# A nanobody against a Blastopirellula carboxypeptidase regulatory-like domain

The starting design was a 119-residue nanobody (VHH) modelled against a carboxypeptidase regulatory-like domain-containing protein from Blastopirellula. Structures and binding outcomes here were all computational predictions, with nothing measured.

Target sequence: MLRMTMWSAIALAAIAAIGCGGRTEKIVPVSGTVFVDGEPMKAGVDGFITLAPPSGRPAIGKIDGSTGRFTLTTYEEGDGAVVGTHEVSVTVNAIGRGGNPASLIPEKYQDLSTSGLTAKVDGPTDSLKIELEGPLKTNVKSYDPRALGDDPGF

Starting design: QVKLEESGGGLVQAGRSLRLSCAASEHFFFIPIMGWFRQAPGKERESVAVINLGDGSTSYADSVKGRFTISRDNAKKTLYLQMNSLKPEDTAVYYCAALSPRSPSKYSWGQGTQVTVSS

In silico complex, binder last:
Amino acid sequence: MLRMTMWSAIALAAIAAIGCGGRTEKIVPVSGTVFVDGEPMKAGVDGFITLAPPSGRPAIGKIDGSTGRFTLTTYEEGDGAVVGTHEVSVTVNAIGRGGNPASLIPEKYQDLSTSGLTAKVDGPTDSLKIELEGPLKTNVKSYDPRALGDDPGF
Amino acid sequence: QVKLEESGGGLVQAGRSLRLSCAASEHFFFIPIMGWFRQAPGKERESVAVINLGDGSTSYADSVKGRFTISRDNAKKTLYLQMNSLKPEDTAVYYCAALSPRSPSKYSWGQGTQVTVSS
């Protein structure tokens, strides 16, 4: 009788180990908000955020231009990010003169090597905060070649 | 950097149609902005059609409105430019361009494909 109870416990542990042993990284759901000077980044156009772990696949999220909110994806849509500390980059570009990108935030944030931003992921969250210093350029629309004669001001 | 490969250029008579293709090395979820640009001899490169792949919004140069259509196939990671009612002034090298989250400060460019429209 005691031997069958021990085998049931071993089987449960083996199932748990197989589930964990199938991957070397733990991915948890992550969503949050980008802030500029303490306010949600309402850039009026969608941006992108990248969380890059020291090793493994980066997580990428689209930043909603009306709310500043993002949801991260690493492998499957909305699956989040690996647990750990990440380097962070943030991009938000309007279509500028000649169809070229024009950054609405300080350009240093666009590259992992210059951004100076980090984020710690230690479990599922819907309230990750990414804090930038401004300025945020607002009231700038993407350049539309169909609207001839106007310079978008970049 | 995203890698871009254009195809579909060639010599075509005015009034005819041509479709350009641009294959991307990454899924479009990771590419915020793509577009088609062109450069005629002795002129600066100009935007033709640009798409925000996030929300699907597009913009076109006035010279191509109603004749050219930008579109995509997410499964094939391919951007298209349908060029109808071609004119000699559409003669140029056409370039595919993409931003990516990892390199967002400048477009990555394809090698270009020649479109020549004879009268």

Residues are numbered sequentially along each chain, not by an antibody scheme. Both chains have a P101.

The binder sat mainly on the target's strands. In CDR1, F30, P32 and I33 rested on target I60, F48 and I95, respectively. V50 of CDR2 also met target I95, and framework F37 lay against target G99. In CDR3, binder P101 touched target F48 and I60, while P104 touched target T91 and made a backbone hydrogen bond to target N93. Binder L99 and Y107 leaned on target P101.

Each mutant was built on, and compared with, the working design, meaning the best one up to that point.

## CDR3 near target G99 and P101

Y107N replaced a binder tyrosine that hydrogen-bonded to the backbone of target G99 and lay against target G99 and P101. The predicted effect was strongly negative. The mutant could not be placed reliably on the target, probably because asparagine lacks both the reach for that bond and a ring to set against proline.

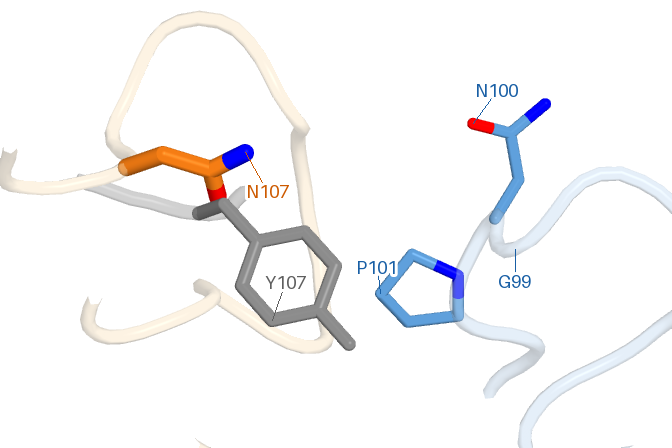
Y107N near target G99, N100 and P101, with the old side chain in gray, the new one in orange and target residues in blue. Throughout, dashed lines are the polar contacts of just the one model drawn; the description keeps to bonds found in a majority of the models.

K106E reversed the charge of the neighboring binder residue, which had no persistent contact with the target. This swap was predicted to boost binding and entered the working design. The glutamate found no steady partner either, although the pose shifted and binder P101 left target I60. The contacts did not explain the gain.

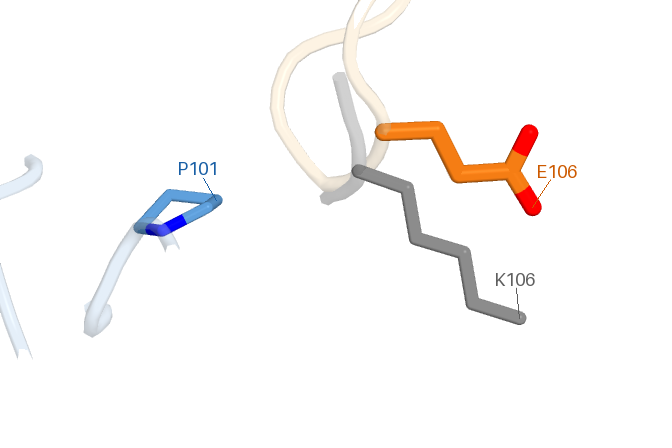
K106E, shown with target P101.

## CDR1 against target F48

P32W put tryptophan where the binder's compact proline had rested on target F48. Binding was predicted to diminish sharply. No trustworthy pose emerged, suggesting that the large indole had too little room.

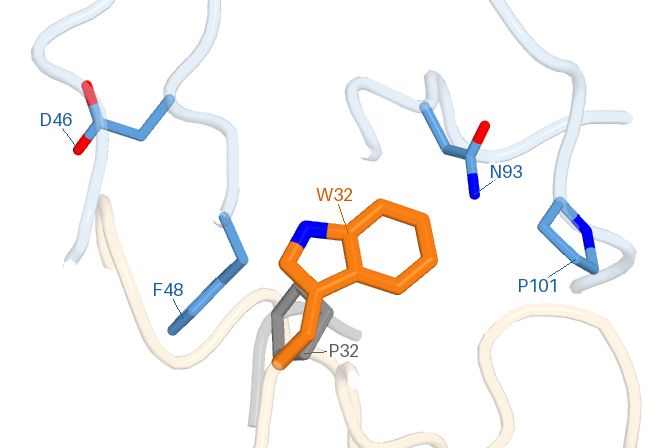
P32W with target D46, F48, N93 and P101.

P32S exchanged the same proline beside target F48 for serine. The predicted effect was positive, and S32 was carried forward. Serine kept the F48 contact while its neighbors rearranged. Binder I33 traded target N93 for target P101, and binder N52 gained a hydrogen bond to the N93 backbone and contact with target I95, while binder P104 lost its bond to N93. A small residue without proline's backbone constraint may have let the loops settle more closely.

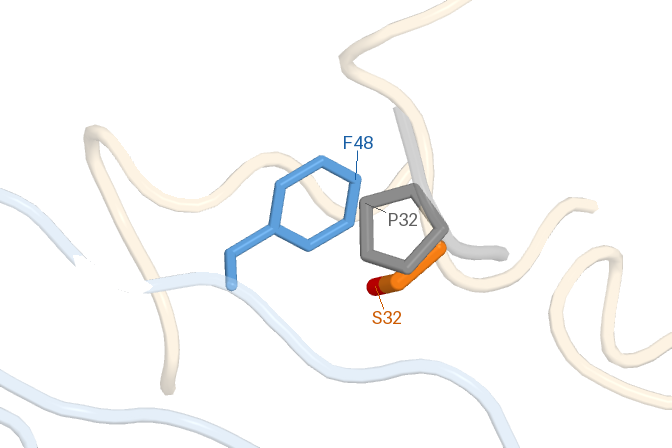
P32S beside target F48.

S32N lengthened that serine, still against target F48, into an amide. The mutant was predicted to diminish binding greatly. Asparagine touched F48 too, but a backbone-to-backbone hydrogen bond between binder G54 and target D46 disappeared. Even this modest extra bulk may have disturbed the fit of nearby CDR2.

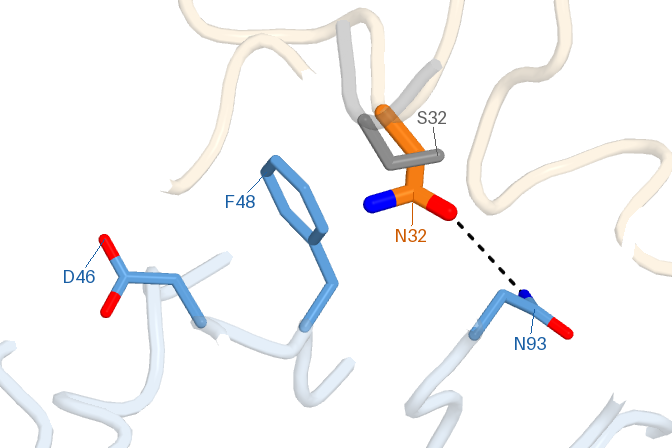
S32N with target D46, F48 and N93.

## CDR2 between target V45 and I95

N52S, G54L and T58V were made together. Binder N52 had bonded to the target N93 backbone and touched I95, G54 had bonded to target D46, and T58 had only grazed target I95, D150 and D151. The predicted effect was negative. L54 lay against target V45, D46 and F48, while S52 and V58 made only glancing contacts. Both hydrogen bonds were gone, as were binder D55's contact with target V45 and S59's with target I95. The leucine's contacts apparently did not compensate, though no single swap could be blamed.

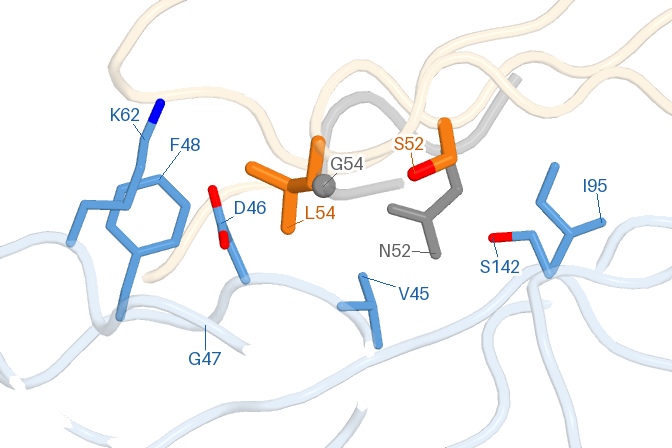
G54L and N52S among target V45, D46, F48 and I95.

The next mutant combined N52D, D55P and S105G. Besides N52's hold on target N93 and I95, this involved binder D55, which rested on target V45, and S105, which brushed target P101. Predicted binding was essentially unchanged, and the working design was retained. D52 and P55 both met target V45, and G105 skimmed target P101 and Q110. The hydrogen bonds from positions 52 and 54 were lost, so neither appeared indispensable in this combination.

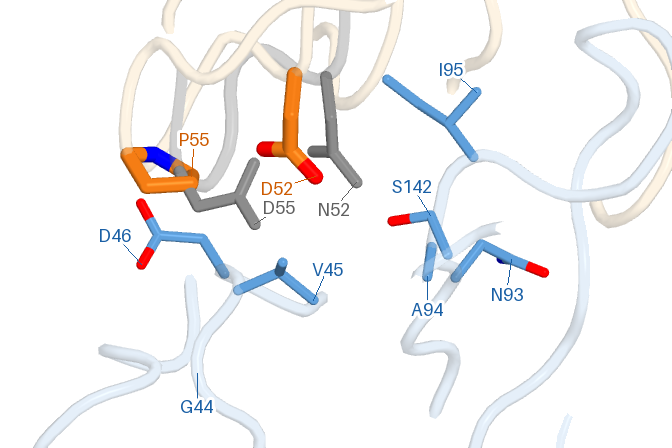
N52D and D55P with target V45, D46, N93 and I95.

S59D placed a charge on a binder position that touched target I95. The predicted effect was neutral, and the swap was not kept. Aspartate maintained the contact, suggesting that this spot tolerated either short polar side chain.

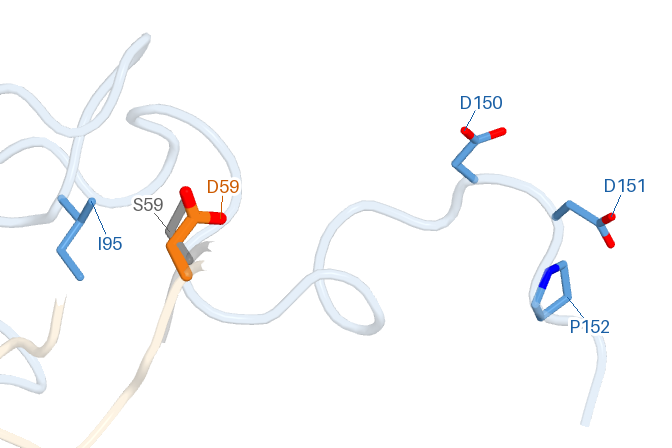
S59D near target I95, D150, D151 and P152.

## CDR2 and CDR3 along the target backbone

G54T, L99I and Y107E came as a set. Binder G54 had bonded to target D46, L99 had leaned on target N93 and P101, and Y107 had bonded to target G99 while covering target P101. Together they were predicted to diminish binding severely. The model gave no dependable pose. Losing the tyrosine was a plausible cause, given Y107N, but the two new β-branched residues could also have contributed.

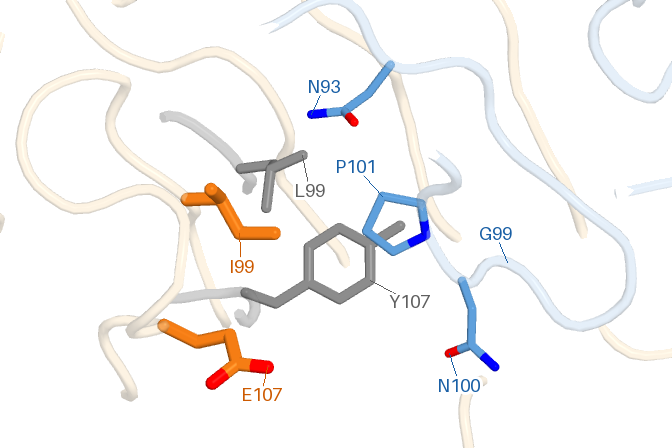
L99I and Y107E with target N93, G99, N100 and P101.

D55W introduced a large aromatic group where the binder's aspartate had met target V45. The predicted effect was strongly negative. Tryptophan hydrogen-bonded to the target G44 backbone and touched target G44, V45 and G65, but the pose moved. Binder N52 lost target N93 and I95, and binder I33 traded target P101 for N93. Although binder P104 regained its bond to N93, accommodating the ring seemed to cost more than the new contacts returned.

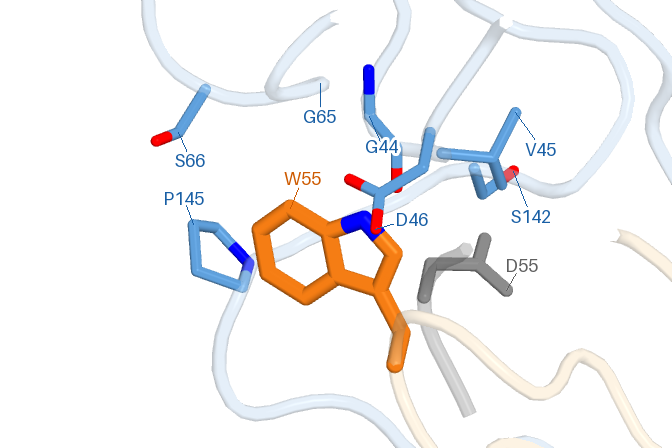
D55W with target G44, V45, D46 and G65.

N52I removed the binder amide that bonded to the target N93 backbone and lay against I95. Here too, binding was predicted to diminish greatly. Isoleucine touched target V45 and I95 but could not make the bond, and binder G54 and D55 lost their hold on target D46 and V45. Since the mutant containing D52 had fared acceptably without either hydrogen bond, the branched, nonpolar side chain itself may have been a poor fit.

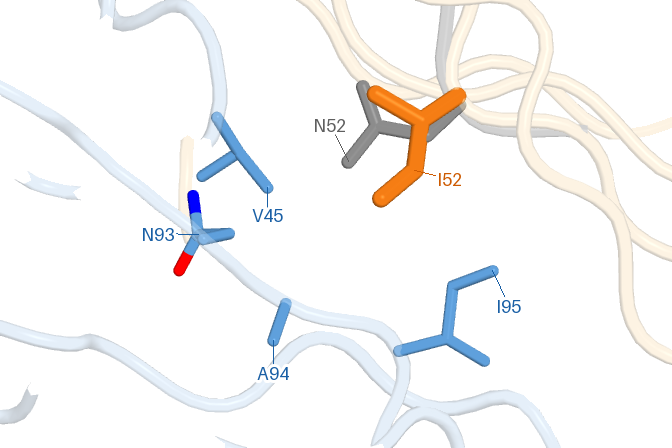
N52I with target V45, N93, A94 and I95, with the old binder laid onto the new pose.

## CDR1 and the loops around target F48, I95 and P101

S32T added a methyl group to the binder serine beside target F48. The predicted effect was negative, though milder than with asparagine. Threonine kept the F48 contact and no other change appeared, so the contacts offered no explanation. Branching near the backbone may have been awkward in a tight space.

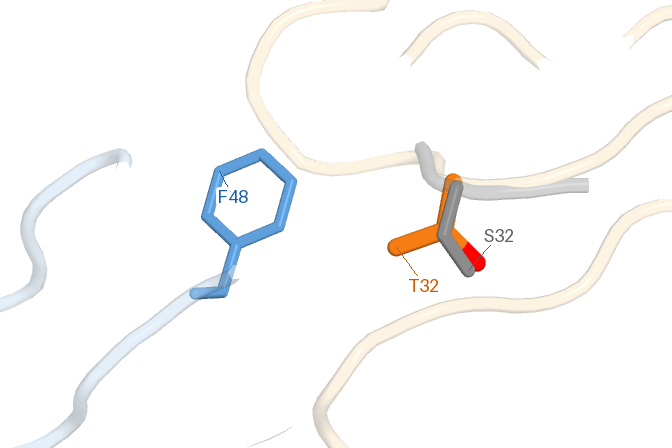
S32T beside target F48.

I31L, N52F and P101F altered all three binder loops. I31 had lightly touched target F48, N52 had engaged target N93 and I95, and binder P101 had rested on target F48. The combination was predicted to diminish binding drastically. No reliable pose was found. Two added phenyl rings may have crowded the interface, but their effects could not be separated from each other or from I31L.

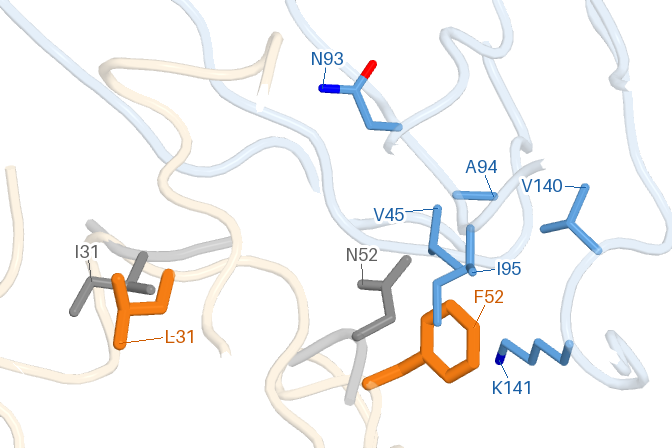
N52F and I31L with target V45, N93, A94 and I95.

I33S substituted a small polar residue for the binder isoleucine that spanned target I95 and P101. Its predicted effect was large and negative. Serine scarcely reached I95, the pose shifted, and binder Y107 came away from target P101. Position 33 probably needed hydrophobic bulk to fill this space.

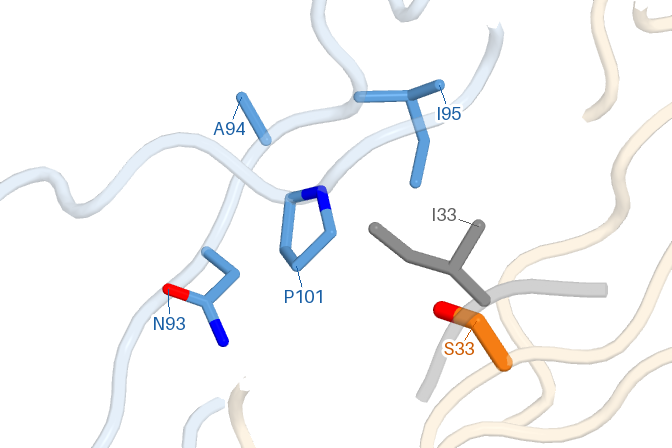
I33S with target N93, A94, I95 and P101.

S32F offered target F48 an aromatic neighbor in place of the binder's serine. The swap was predicted to diminish binding markedly. Phenylalanine touched target F48 and T91, and in the shifted pose binder P101 and P104 recovered their links to target I60 and N93. However, the hydrogen bonds from binder N52 and G54 were lost, along with I33's contact with target P101. As with the other larger residues here, crowding was the likely problem.

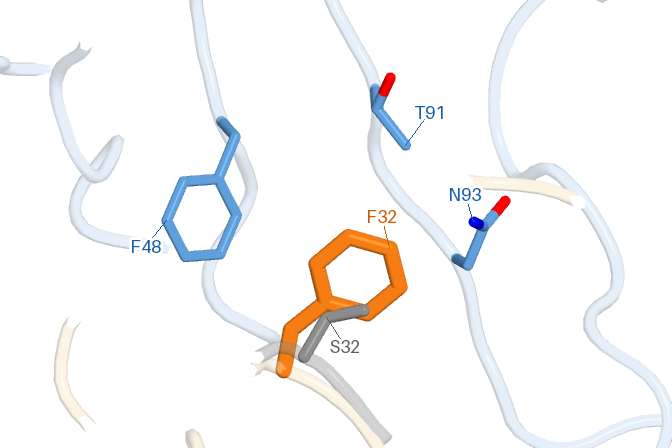
S32F with target F48, T91 and N93.

## The aromatic contact at target P101

Y107W enlarged the binder ring that lay on target P101 and removed the hydroxyl available to the target G99 backbone. The predicted effect was strongly negative. Tryptophan only skimmed target G99, N100 and P101, and binder G54 lost its bond to target D46. Aromatic character alone seemed insufficient, with the site preferring tyrosine's shape and hydroxyl.

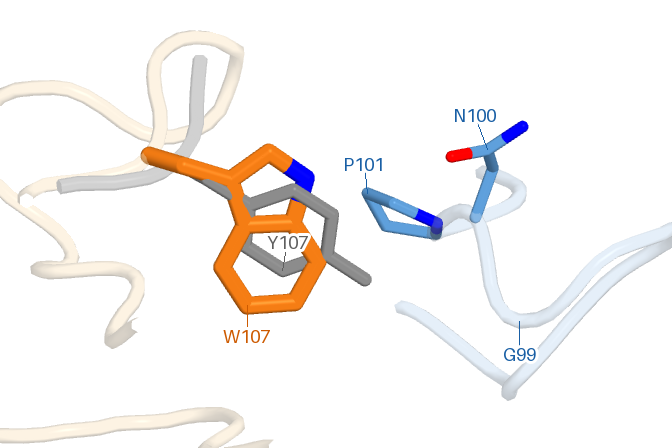
Y107W with target G99, N100 and P101.

## CDR1 and the CDR2 turn

F29D, I33L and L53F were introduced together. Binder F29 had touched target K62, I33 had spanned target I95 and P101, and L53 had no lasting target contact. This mutant was predicted to boost binding and became the working design. D29 just grazed target F48, L33 kept target P101 but not I95, and F53 still had no steady partner. Binder P104 also left target T91. These contacts did not account for the gain, and no individual swap could be credited.

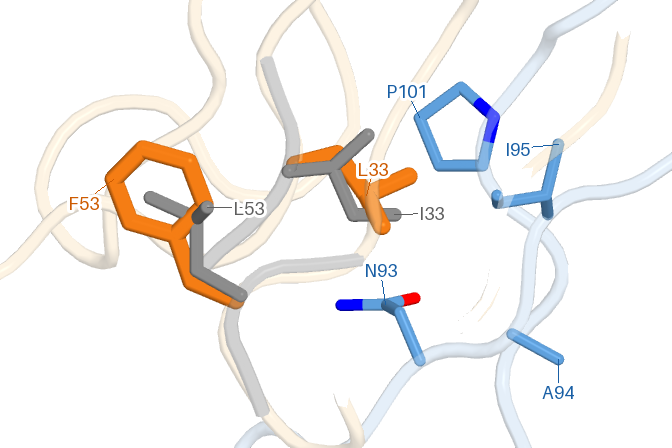
I33L and L53F with target N93, A94, I95 and P101.

I51V, G54A and D55A changed a binder residue that brushed target I95, the glycine bonded to target D46, and the aspartate on target V45. The predicted effect was heavily negative. Those local contacts survived, and A54 also pressed against D46, but the pose moved. Binder L33 and L99 picked up target I95 and N93, whereas F30 lost target F48 and N52 lost its bond to N93. Binder R102 also approached target R57. The lost contacts and like-charge repulsion may have outweighed the gains, though the responsible swap was unclear.

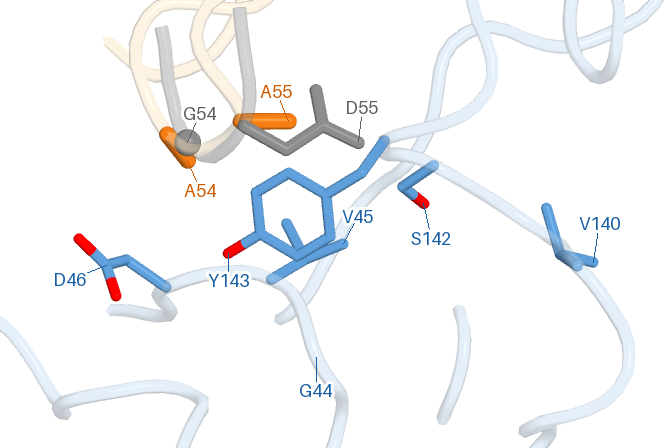
D55A and G54A with target G44, V45 and D46.

## The resulting complex

The best design overall carried F29D, P32S, I33L, L53F and K106E. It had a confidently modelled interface and was predicted to bind far better than the start.

Final design: QVKLEESGGGLVQAGRSLRLSCAASEHFDFISLMGWFRQAPGKERESVAVINFGDGSTSYADSVKGRFTISRDNAKKTLYLQMNSLKPEDTAVYYCAALSPRSPSEYSWGQGTQVTVSS

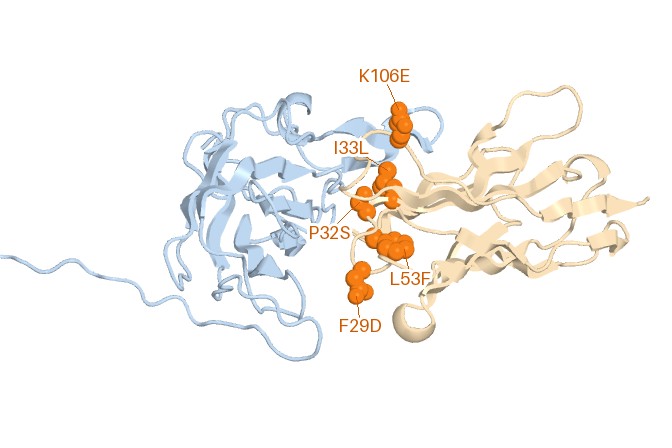
The whole final complex, with the target in pale blue, the binder in pale orange and side chains that differ from the start as orange spheres.

## What this target wants from a binder

The predictions favored close, largely nonpolar contact with target F48, I95 and P101, supported by hydrogen bonds to the target backbone. Binder F30, S32 and P101 covered target F48, while V50, N52 and S59 covered target I95. Binder L33, L99 and Y107 met target P101, with framework F37 against target G99.

On the binder, they favored tyrosine at 107, a small serine at 32, and an aliphatic isoleucine or leucine at 33. In CDR2, N52 and G54 supplied bonds to target N93 and D46. Aspartate at 52 and proline at 55 were tolerated in one combination, as was aspartate alone at 59. Every mutant replacing G54 fared worse, although each carried other swaps. Glutamate was favored over lysine at 106 without any steady contact.

The predictions argued against enlarging S32, shrinking position 33 to serine, putting bulky hydrophobic residues at 52 or tryptophan at 55, and replacing Y107. New local contacts repeatedly failed to improve predicted binding when the fit elsewhere was disturbed.